# A nanobody against an NTF2 fold immunity protein

The starting design is a 121-residue nanobody that lays all three CDRs against a helical face of its target, an NTF2 fold immunity protein domain-containing protein. Every structure here is predicted and every binding outcome inferred from those predictions; nothing is measured.

Target sequence: MFAKDVFICFMNEMYEWESYAIDIGLVDNIEKHRKIVKNIFNKYCTSKDRKRGKPNILSASAISNYDLSTQPIYNIEDKDKKLIIYTKQTNKAENNFRYTLILRNGKWLIDKKEISYDDGENWEKSIL

Starting nanobody, numbered sequentially rather than by an antibody scheme: QVQLQESGGGLVQAGGSLRLSCAASGRTDSIHTMGWFRQAPGKEREFVAAIYFGIGATNYADSVKGRFTISRDNAKNTVYLQMNSLKPEDTAVYYCAAKSFDSGGLIYVYWGQGTQVTVSS

Here is the predicted structure of the unmutated complex.
């Protein structure tokens, strides 16, 4: 599975999960949701401890951070065992994101997400 | 661009079973969720069941839990609604619906024409 495909699958499955969480309620079903999101992270992400984010802390929003139609890819930097995917929101905030993927044991995995509020000049850690 | 076609409706005695099918055609690669809704005469359309393709989750209205099962043919864009222990109050037109990543992916934007289910006592 190519790195770009891993990223797209992750974003689509997370968006689908948000749709499900909105449909059935997040709070009343929190442990079911945690199991689903943990499965998605296990498939597509590195196994690091994300104490302040998913799957440990869950949130779902009708204005999704996983909707690629409102946050399209505009650049990809390919480096041997590392790939960086850049997206930009189409809303008035126009935030930039970059996602670092790494190749481990023949699998591309998403390692981190960063945000830029100044069109790519400066980058900060962001929750995946 | 997506067309949904229901089948399998009909007349059945209370306590009986029916299986509805919904086949999706057209631009189906971006469909991520399919579901069933129903509308009885003089009532608002109500949610029945949904299946979420990528995450493999299901959702059921309280009125049908334990009696109805939604499932998907993995090789096809077809979903089924197995309806067991049918009651007269299940009588309605049943509609298939779909959500797509391409069309505001949190709402059902594609709808079938409906299939009549009639449960006699």
């Amino acid at each position: 599975m190519f790195a770009k495909d891993v990223f797209i699958c992750f974003m689509n499955e997370m968006y689908e999960w948000e749709s499900y969480a909105i449909d059935i309620g997040l709070v009343d079903n929190i442990e079911k949701h945690r199991k689903i999101v943990k499965n998605i992270f296990n498939k597509y992400c590195t196994s690091k401890d994300r104490k302040r984010g998913k799957p440990n802390i869950l949130s779902a929003s009708a204005i999704s951070n996983y909707d690629l139609s409102t946050q399209p890819i505009y650049n990809i930097e390919d480096k041997d065992k590392k790939l960086i995917i850049y997206t930009k929101q189409t809303n008035k905030a126009e935030n930039n994101f970059r996602y670092t993927l790494i190749l481990r044991n023949g699998k591309w995995l998403i390692d981190k997400k960063e945000i830029s509020y100044d069109d790519g000049e400066n980058w900060e850690k962001s929750i995946l | 661009q997506v067309q949904l076609q229901e089948s399998g409706g009909g007349l059945v005695q209370a306590g009986g079973s029916l299986r509805l099918s919904c086949a999706a055609s057209g631009r189906t690669d971006s469909i991520h969720t399919m579901g069933w809704f129903r509308q009885a005469p003089g009532k608002e359309r109500e949610f029945v069941a949904a299946i979420y393709f990528g995450i493999g989750a299901t959702n059921y209205a309280d009125s049908v839990k334990g009696r109805f099962t939604i499932s998907r043919d993995n090789a096809k864009n077809t979903v089924y609604l197995q309806m067991n222990s049918l009651k007269p109050e299940d009588t309605a037109v049943y509609y298939c619906a779909a959500k797509s990543f391409d069309s505001g992916g949190l709402i059902y934007v594609y709808w079938g024409q409906g299939t009549q289910v009639t449960v006699s006592s």

Target Glu16 is the hub: binder His32 in CDR1 rests against it, and the CDR2 backbone at Phe53, Gly54 and Ile55 hydrogen-bonds to it. Binder Tyr52, Ile55 and Ala57 gather around target Tyr20. From CDR3, Lys99 forms a salt bridge with target Asp23, while Phe101 and Leu106 lean on target Tyr15. Each variant is built on, and compared with, the best design so far, called the parent.

## Around target Glu16 and Asp23

Engineered into the starting design, p.Phe53Leu, p.Lys99Arg and p.Phe101Ile loosen predicted binding. Binder Arg99 keeps the salt bridge but drops the hydrogen bond to target Ser19, Leu53 loses the backbone bond to target Glu16, and neither Ile101 nor Leu106 holds target Tyr15. Any of these losses could contribute.

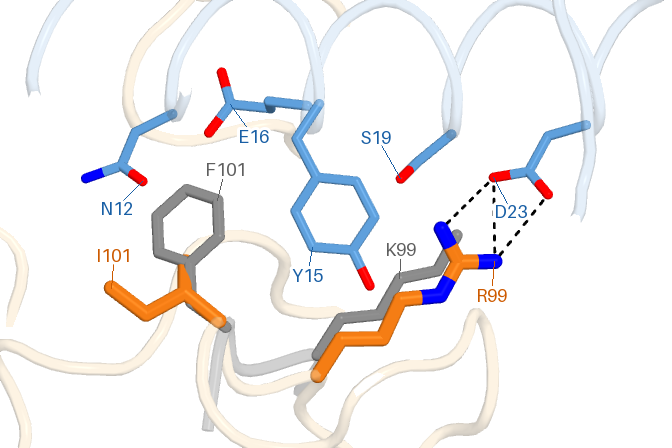
Substitutions p.Phe101Ile and p.Lys99Arg, with old side chains gray, new ones orange, and target Asn12, Tyr15, Ser19 and Asp23 blue. Only one of the repeated predictions is pictured each time, with dashes for its possible hydrogen bonds; the discussion ignores those that don't recur across predictions.

With p.Gly54Ser, modelled binding rises sharply. Serine keeps the backbone bond to target Glu16, adds a side-chain hydrogen bond to it and settles against target Glu13. A small hydroxyl donor seems well suited to this acidic patch. This variant becomes the parent.

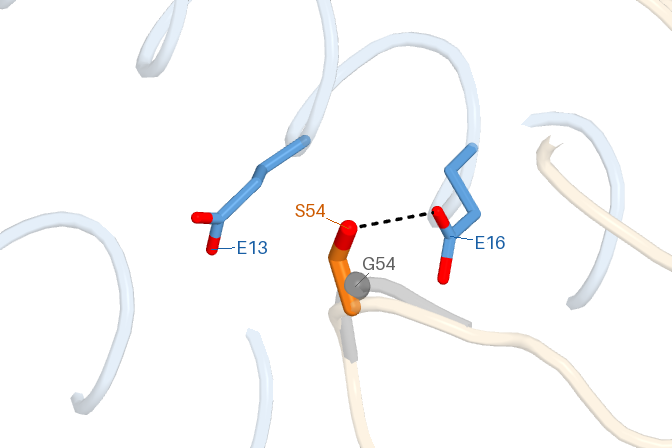
Substitution p.Gly54Ser beside target Glu13 and Glu16.

The variant with p.His32Arg and p.Lys99Arg is predicted to bind about as strongly as the parent. Binder Arg32 forms a salt bridge with target Glu16 and hydrogen-bonds to target Tyr15 and Ser19, the latter released by binder position 99. Target Glu16 gains a bond from binder Thr33 but loses those from Ser54 and Ile55. The trade looks even, and the parent stays.

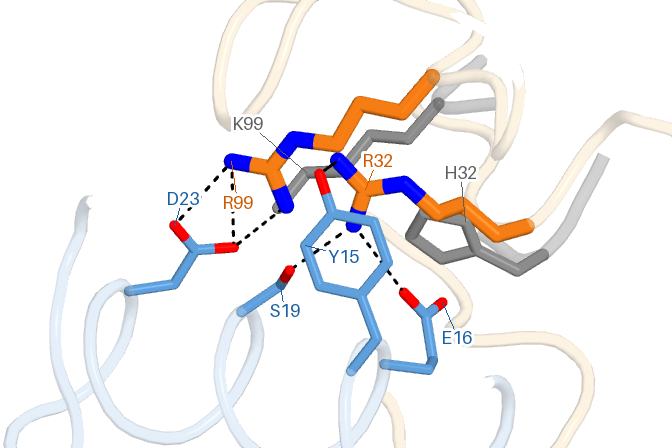
Substitutions p.His32Arg and p.Lys99Arg with target Tyr15, Glu16, Ser19 and Asp23.

## The hydrophobic contacts and CDR1

The predicted effect of p.Ile55Arg with p.Leu106Val is a large drop in target engagement. The model cannot place this variant reliably. In the parent, Ile55 lies against target Trp17, Tyr20 and Ile36, and Leu106 against target Tyr15, Ile22 and Ala62. Charge in the first patch and a shorter side chain in the second could each be costly.

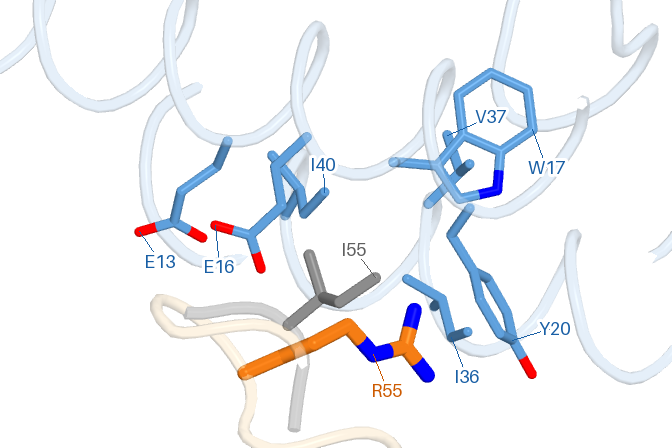
Substitution p.Ile55Arg, laid onto the parent's pose, among target Trp17, Tyr20, Ile36 and Ile40.

Introduced together, p.Ile55Ser and p.Phe101Trp greatly loosen predicted binding, again leaving no trustworthy pose. Serine presumably gives up isoleucine's hydrophobic packing, and tryptophan may fit poorly against target Asn12 and Tyr15, but the effects cannot be separated.

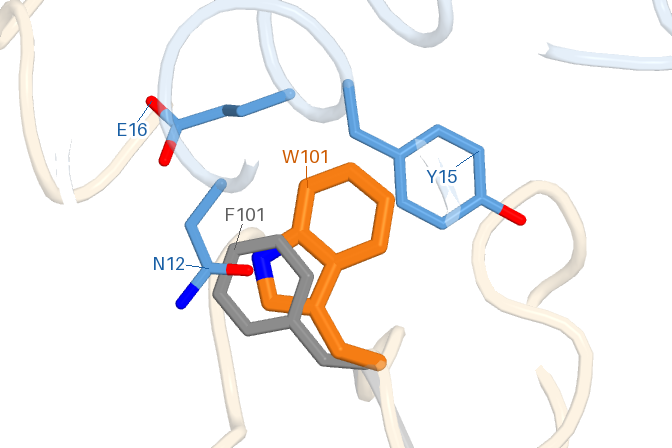
Substitution p.Phe101Trp, laid onto the parent's pose, near target Asn12, Tyr15 and Glu16.

With p.His32Arg, p.Phe101Tyr and p.Ser103Val, computed binding falls steeply. Binder Arg32 and Tyr101 only graze the target, where their predecessors sit against target Glu16, Asn12 and Tyr15. Binder position 103 makes no lasting contact before or after.

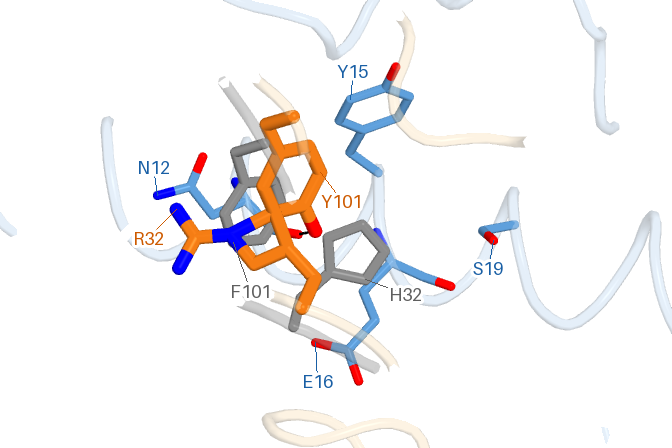
Substitutions p.Phe101Tyr and p.His32Arg with target Asn12, Tyr15, Glu16 and Ser19.

The variant carrying p.Ser54Leu and p.Ile55Val is expected to bind more weakly than the parent. Leucine spreads over target Asn12, Glu13 and Glu16 but cannot supply serine's side-chain hydrogen bond. Valine still meets target Trp17 and Ile36 but falls short of Tyr20. The added packing apparently does not cover the losses.

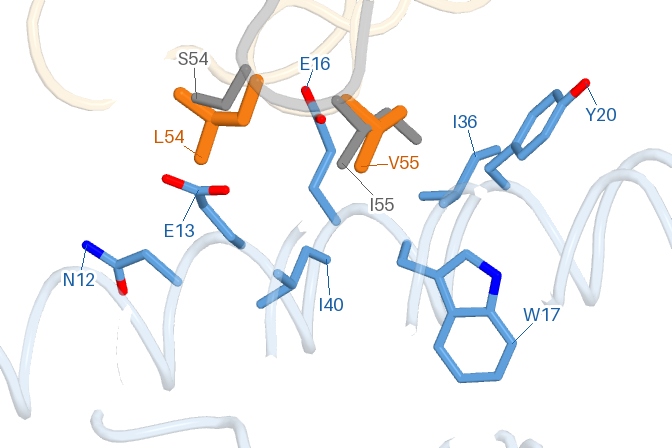
Substitutions p.Ile55Val and p.Ser54Leu with target Glu13, Glu16, Trp17, Tyr20 and Ile36.

The modelled effect of p.His32Arg alone is much weaker engagement. Arginine still lies on target Glu16, but it hydrogen-bonds to the backbone of target Tyr15 and Glu16, without the salt bridge seen when binder Arg99 is present. Its charge may be poorly compensated in this arrangement.

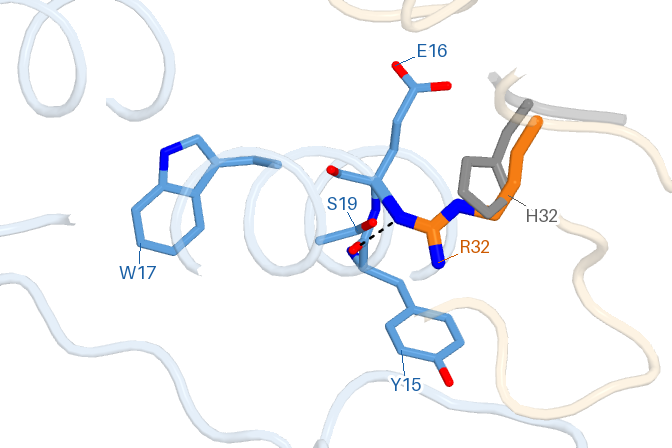
Substitution p.His32Arg beside target Tyr15, Glu16, Trp17 and Ser19.

Built into the parent, p.His32Arg, p.Phe53Ile and p.Phe101Tyr loosen predicted binding severely. Binder Ile53 preserves the backbone bond to target Glu16, but Arg32 again lacks a salt bridge. Target Tyr15 loses its packing with binder position 101 and switches its hydrogen bond from binder Gly105 to Gly104, suggesting that CDR3 shifts.

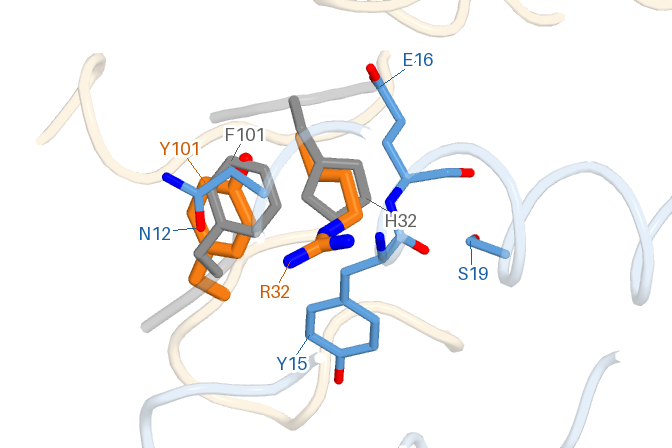
Substitutions p.Phe101Tyr and p.His32Arg near target Asn12, Tyr15, Glu16 and Ser19.

## CDR2 and its neighbours along the helix

With p.Ala57Phe and p.Phe101Pro, modelled binding drops heavily, and no dependable pose emerges. Phenylalanine may crowd target Tyr20 where alanine fits, while proline removes the aromatic contact with target Tyr15 and restricts the CDR3 backbone.

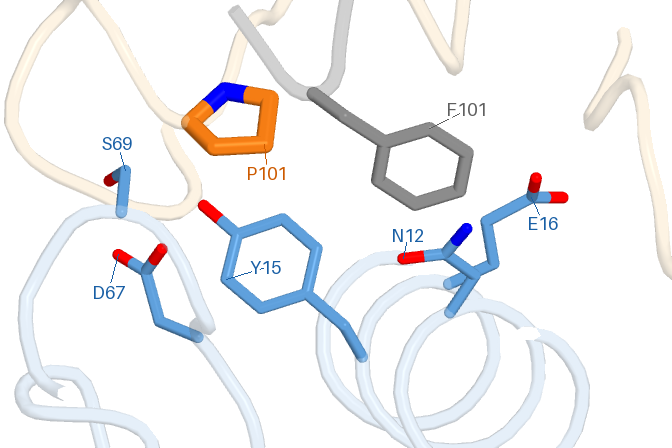
Substitution p.Phe101Pro with target Asn12, Tyr15, Glu16, Asp67 and Ser69.

The p.Phe53Trp and p.Ile55Val variant is predicted to bind far more weakly than the parent. Tryptophan loses the backbone bond to target Glu16, and valine leaves target Trp17, Tyr20 and Ile36. Binder His32 and Tyr52 gain contacts around target Ser19, but binder Lys99 loses its salt bridge and Leu106 sheds packing. The disturbance seems to spread across the interface.

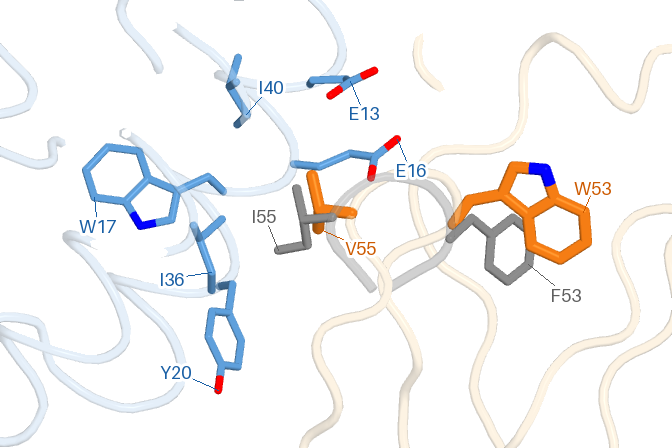
Substitutions p.Ile55Val and p.Phe53Trp with target Glu13, Glu16, Trp17, Tyr20 and Ile36.

For p.Ile55Ser with p.Leu106Arg, computed engagement is greatly reduced. The pose is too uncertain to read contacts from, but both substitutions put polar groups on largely hydrophobic target patches, a plausible cause.

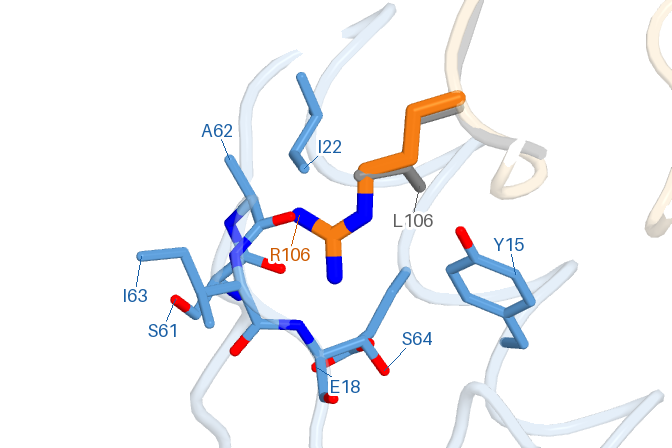
Substitution p.Leu106Arg, laid onto the parent's pose, near target Tyr15, Glu18, Ile22 and Ala62.

Engineered together, p.His32Tyr, p.Tyr52Leu and p.Phe53Asn sharply loosen predicted binding, and the variant finds no convincing position. Leucine cannot reproduce binder Tyr52's hydrogen bond to target Asp23, though the other changes, both beside target Glu16, may matter as much.

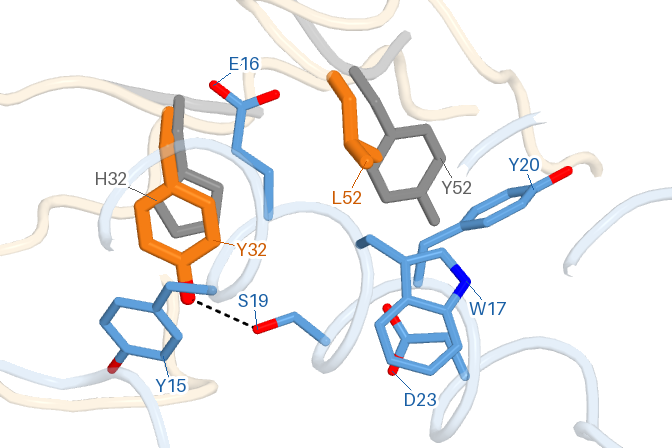
Substitutions p.Tyr52Leu and p.His32Tyr with target Tyr15, Glu16, Tyr20 and Asp23.

With p.Ser54Asn, p.Ile55Trp and p.Ala57Leu, modelled binding falls a long way. Asparagine directs its side-chain bond to target Glu13 instead of Glu16. Tryptophan reaches target Ile40 but gives up Tyr20 and the backbone bond to Glu16, while leucine stays on target Tyr20. The extra bulk may unseat CDR2.

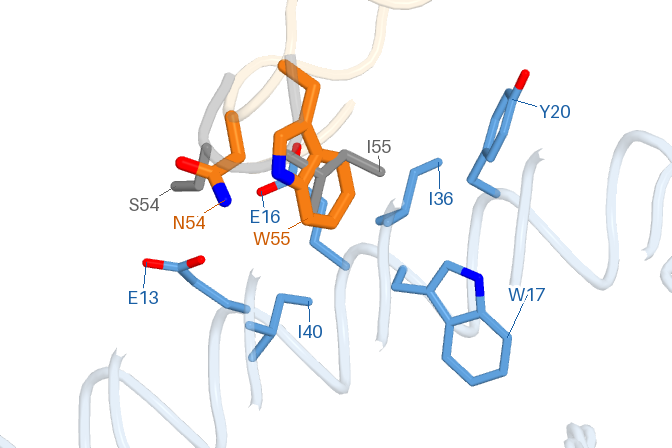
Substitutions p.Ile55Trp and p.Ser54Asn with target Glu13, Glu16, Trp17, Tyr20 and Ile40.

## CDR3 and the surface around target Tyr15

The variant with p.Tyr52Leu, p.Leu106Phe and p.Tyr108Glu is expected to bind much more weakly than the parent. Without a reliable pose, any explanation is tentative. Target Asp23 would lose its hydrogen bond from binder Tyr52 and could be repelled by Glu108, which replaces a tyrosine that just brushes it.

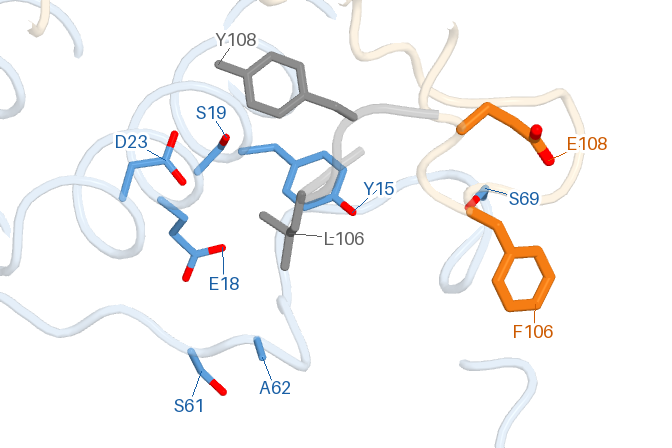
Substitutions p.Leu106Phe and p.Tyr108Glu, laid onto the parent's pose, near target Tyr15, Ser19, Asp23 and Ala62.

The predicted effect of p.His32Arg, p.Lys99Arg and p.Ser103Val is improved engagement, making this the new parent. Binder Arg32 and Arg99 pair with target Glu16 and Asp23 respectively, and Glu16 bonds to binder Thr33 instead of Phe53 and Ser54. The arginines by themselves only break even, so Val103 makes the difference in this setting. Its glancing contact with target Ser69 hardly explains why.

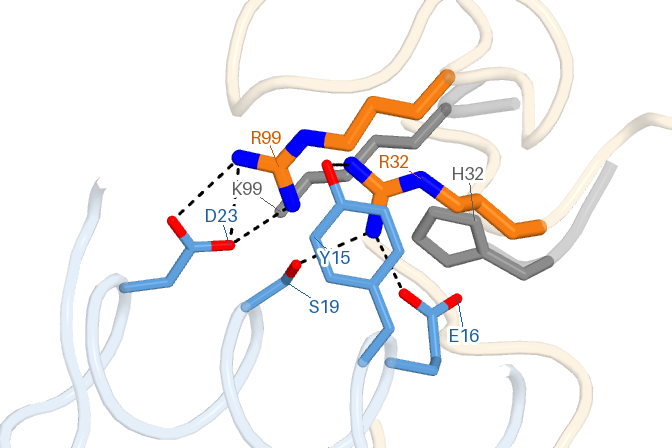
Substitutions p.His32Arg and p.Lys99Arg beside target Tyr15, Glu16, Ser19 and Asp23.

Added to this parent, p.Phe53Ile and p.Phe101Tyr tighten predicted binding and are carried forward. The contacts offer no reason: binder position 53 still skims target Glu16, and the ring at 101 still rests on target Asn12 and Tyr15. The same pair fares badly alongside Arg32 when Arg99 and Val103 are absent, so the background appears to matter.

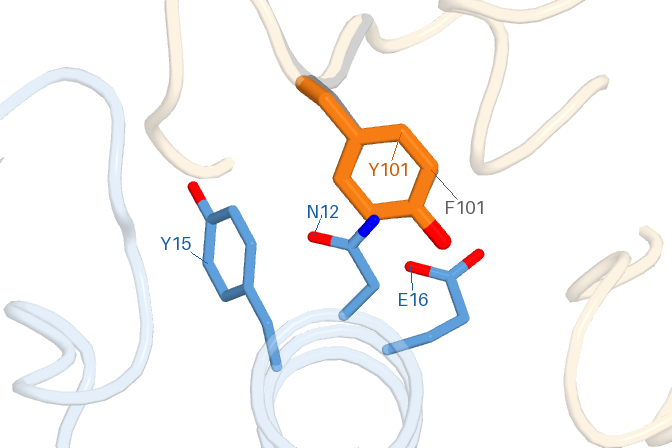
Substitution p.Phe101Tyr with target Asn12, Tyr15 and Glu16.

With p.Leu106Phe, computed binding drops, and leucine stays. Phenylalanine retains target Ser19, Ile22 and Ala62 and even adds Tyr15, so lost contacts are not the explanation. A rigid ring may simply fit less comfortably.

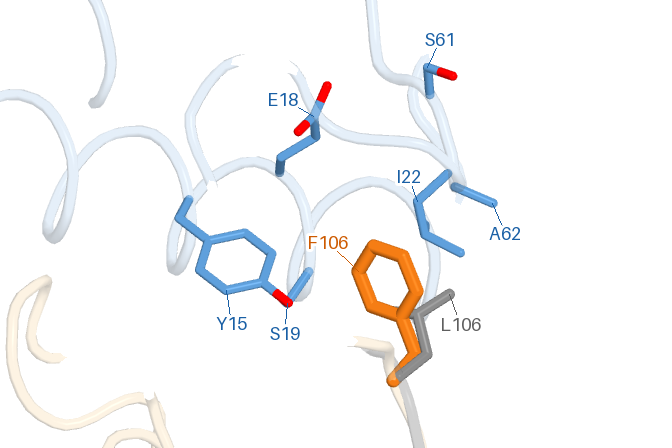
Substitution p.Leu106Phe among target Tyr15, Ser19, Ile22 and Ala62.

## The interface as a whole

The best design carries p.His32Arg, p.Phe53Ile, p.Gly54Ser, p.Lys99Arg, p.Phe101Tyr and p.Ser103Val. Its interface is confidently modelled, and it is predicted to bind far better than the start.

Final sequence: QVQLQESGGGLVQAGGSLRLSCAASGRTDSIRTMGWFRQAPGKEREFVAAIYISIGATNYADSVKGRFTISRDNAKNTVYLQMNSLKPEDTAVYYCAARSYDVGGLIYVYWGQGTQVTVSS

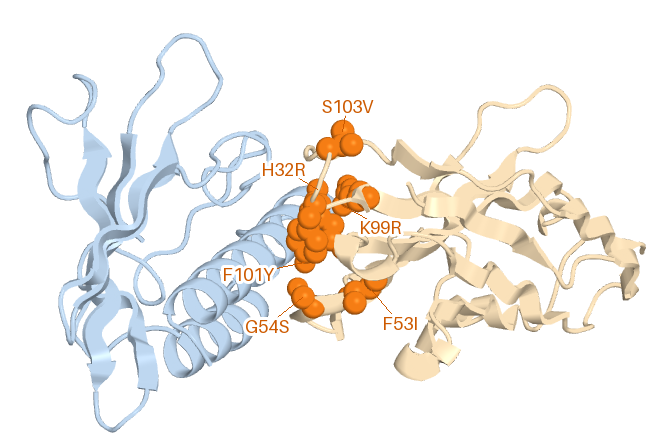
The final complex, with the target pale blue, the binder pale orange and side chains that differ from the start as orange spheres.

The predictions favor a binder that answers the helix's acidic residues with charge and hydrogen bonds. Binder Arg32 and Thr33 serve target Glu16, while binder Arg99 and Tyr52 serve target Asp23. Serine at binder position 54, beside target Glu13, gives the one large gain traceable to a single substitution, although its bonds to target Glu16 do not survive into the final design.

Around that polar core, they favor closely fitted packing: binder Ile55 on target Trp17, Tyr20 and Ile36, a small Ala57 on target Tyr20, and Leu106 on target Ile22 and Ala62. Phenylalanine or tyrosine at binder position 101 covers target Asn12 and Tyr15, and the backbone of binder Gly105 bonds to that same tyrosine.

They disfavor binder Arg32 without Arg99, and phenylalanine at 106. Every variant that replaces binder Tyr52, Ile55 or Ala57 also loses ground, though always with other substitutions present. The safer course by these predictions is to keep those residues and Leu106, and to avoid charge, polarity or extra bulk on the hydrophobic patches.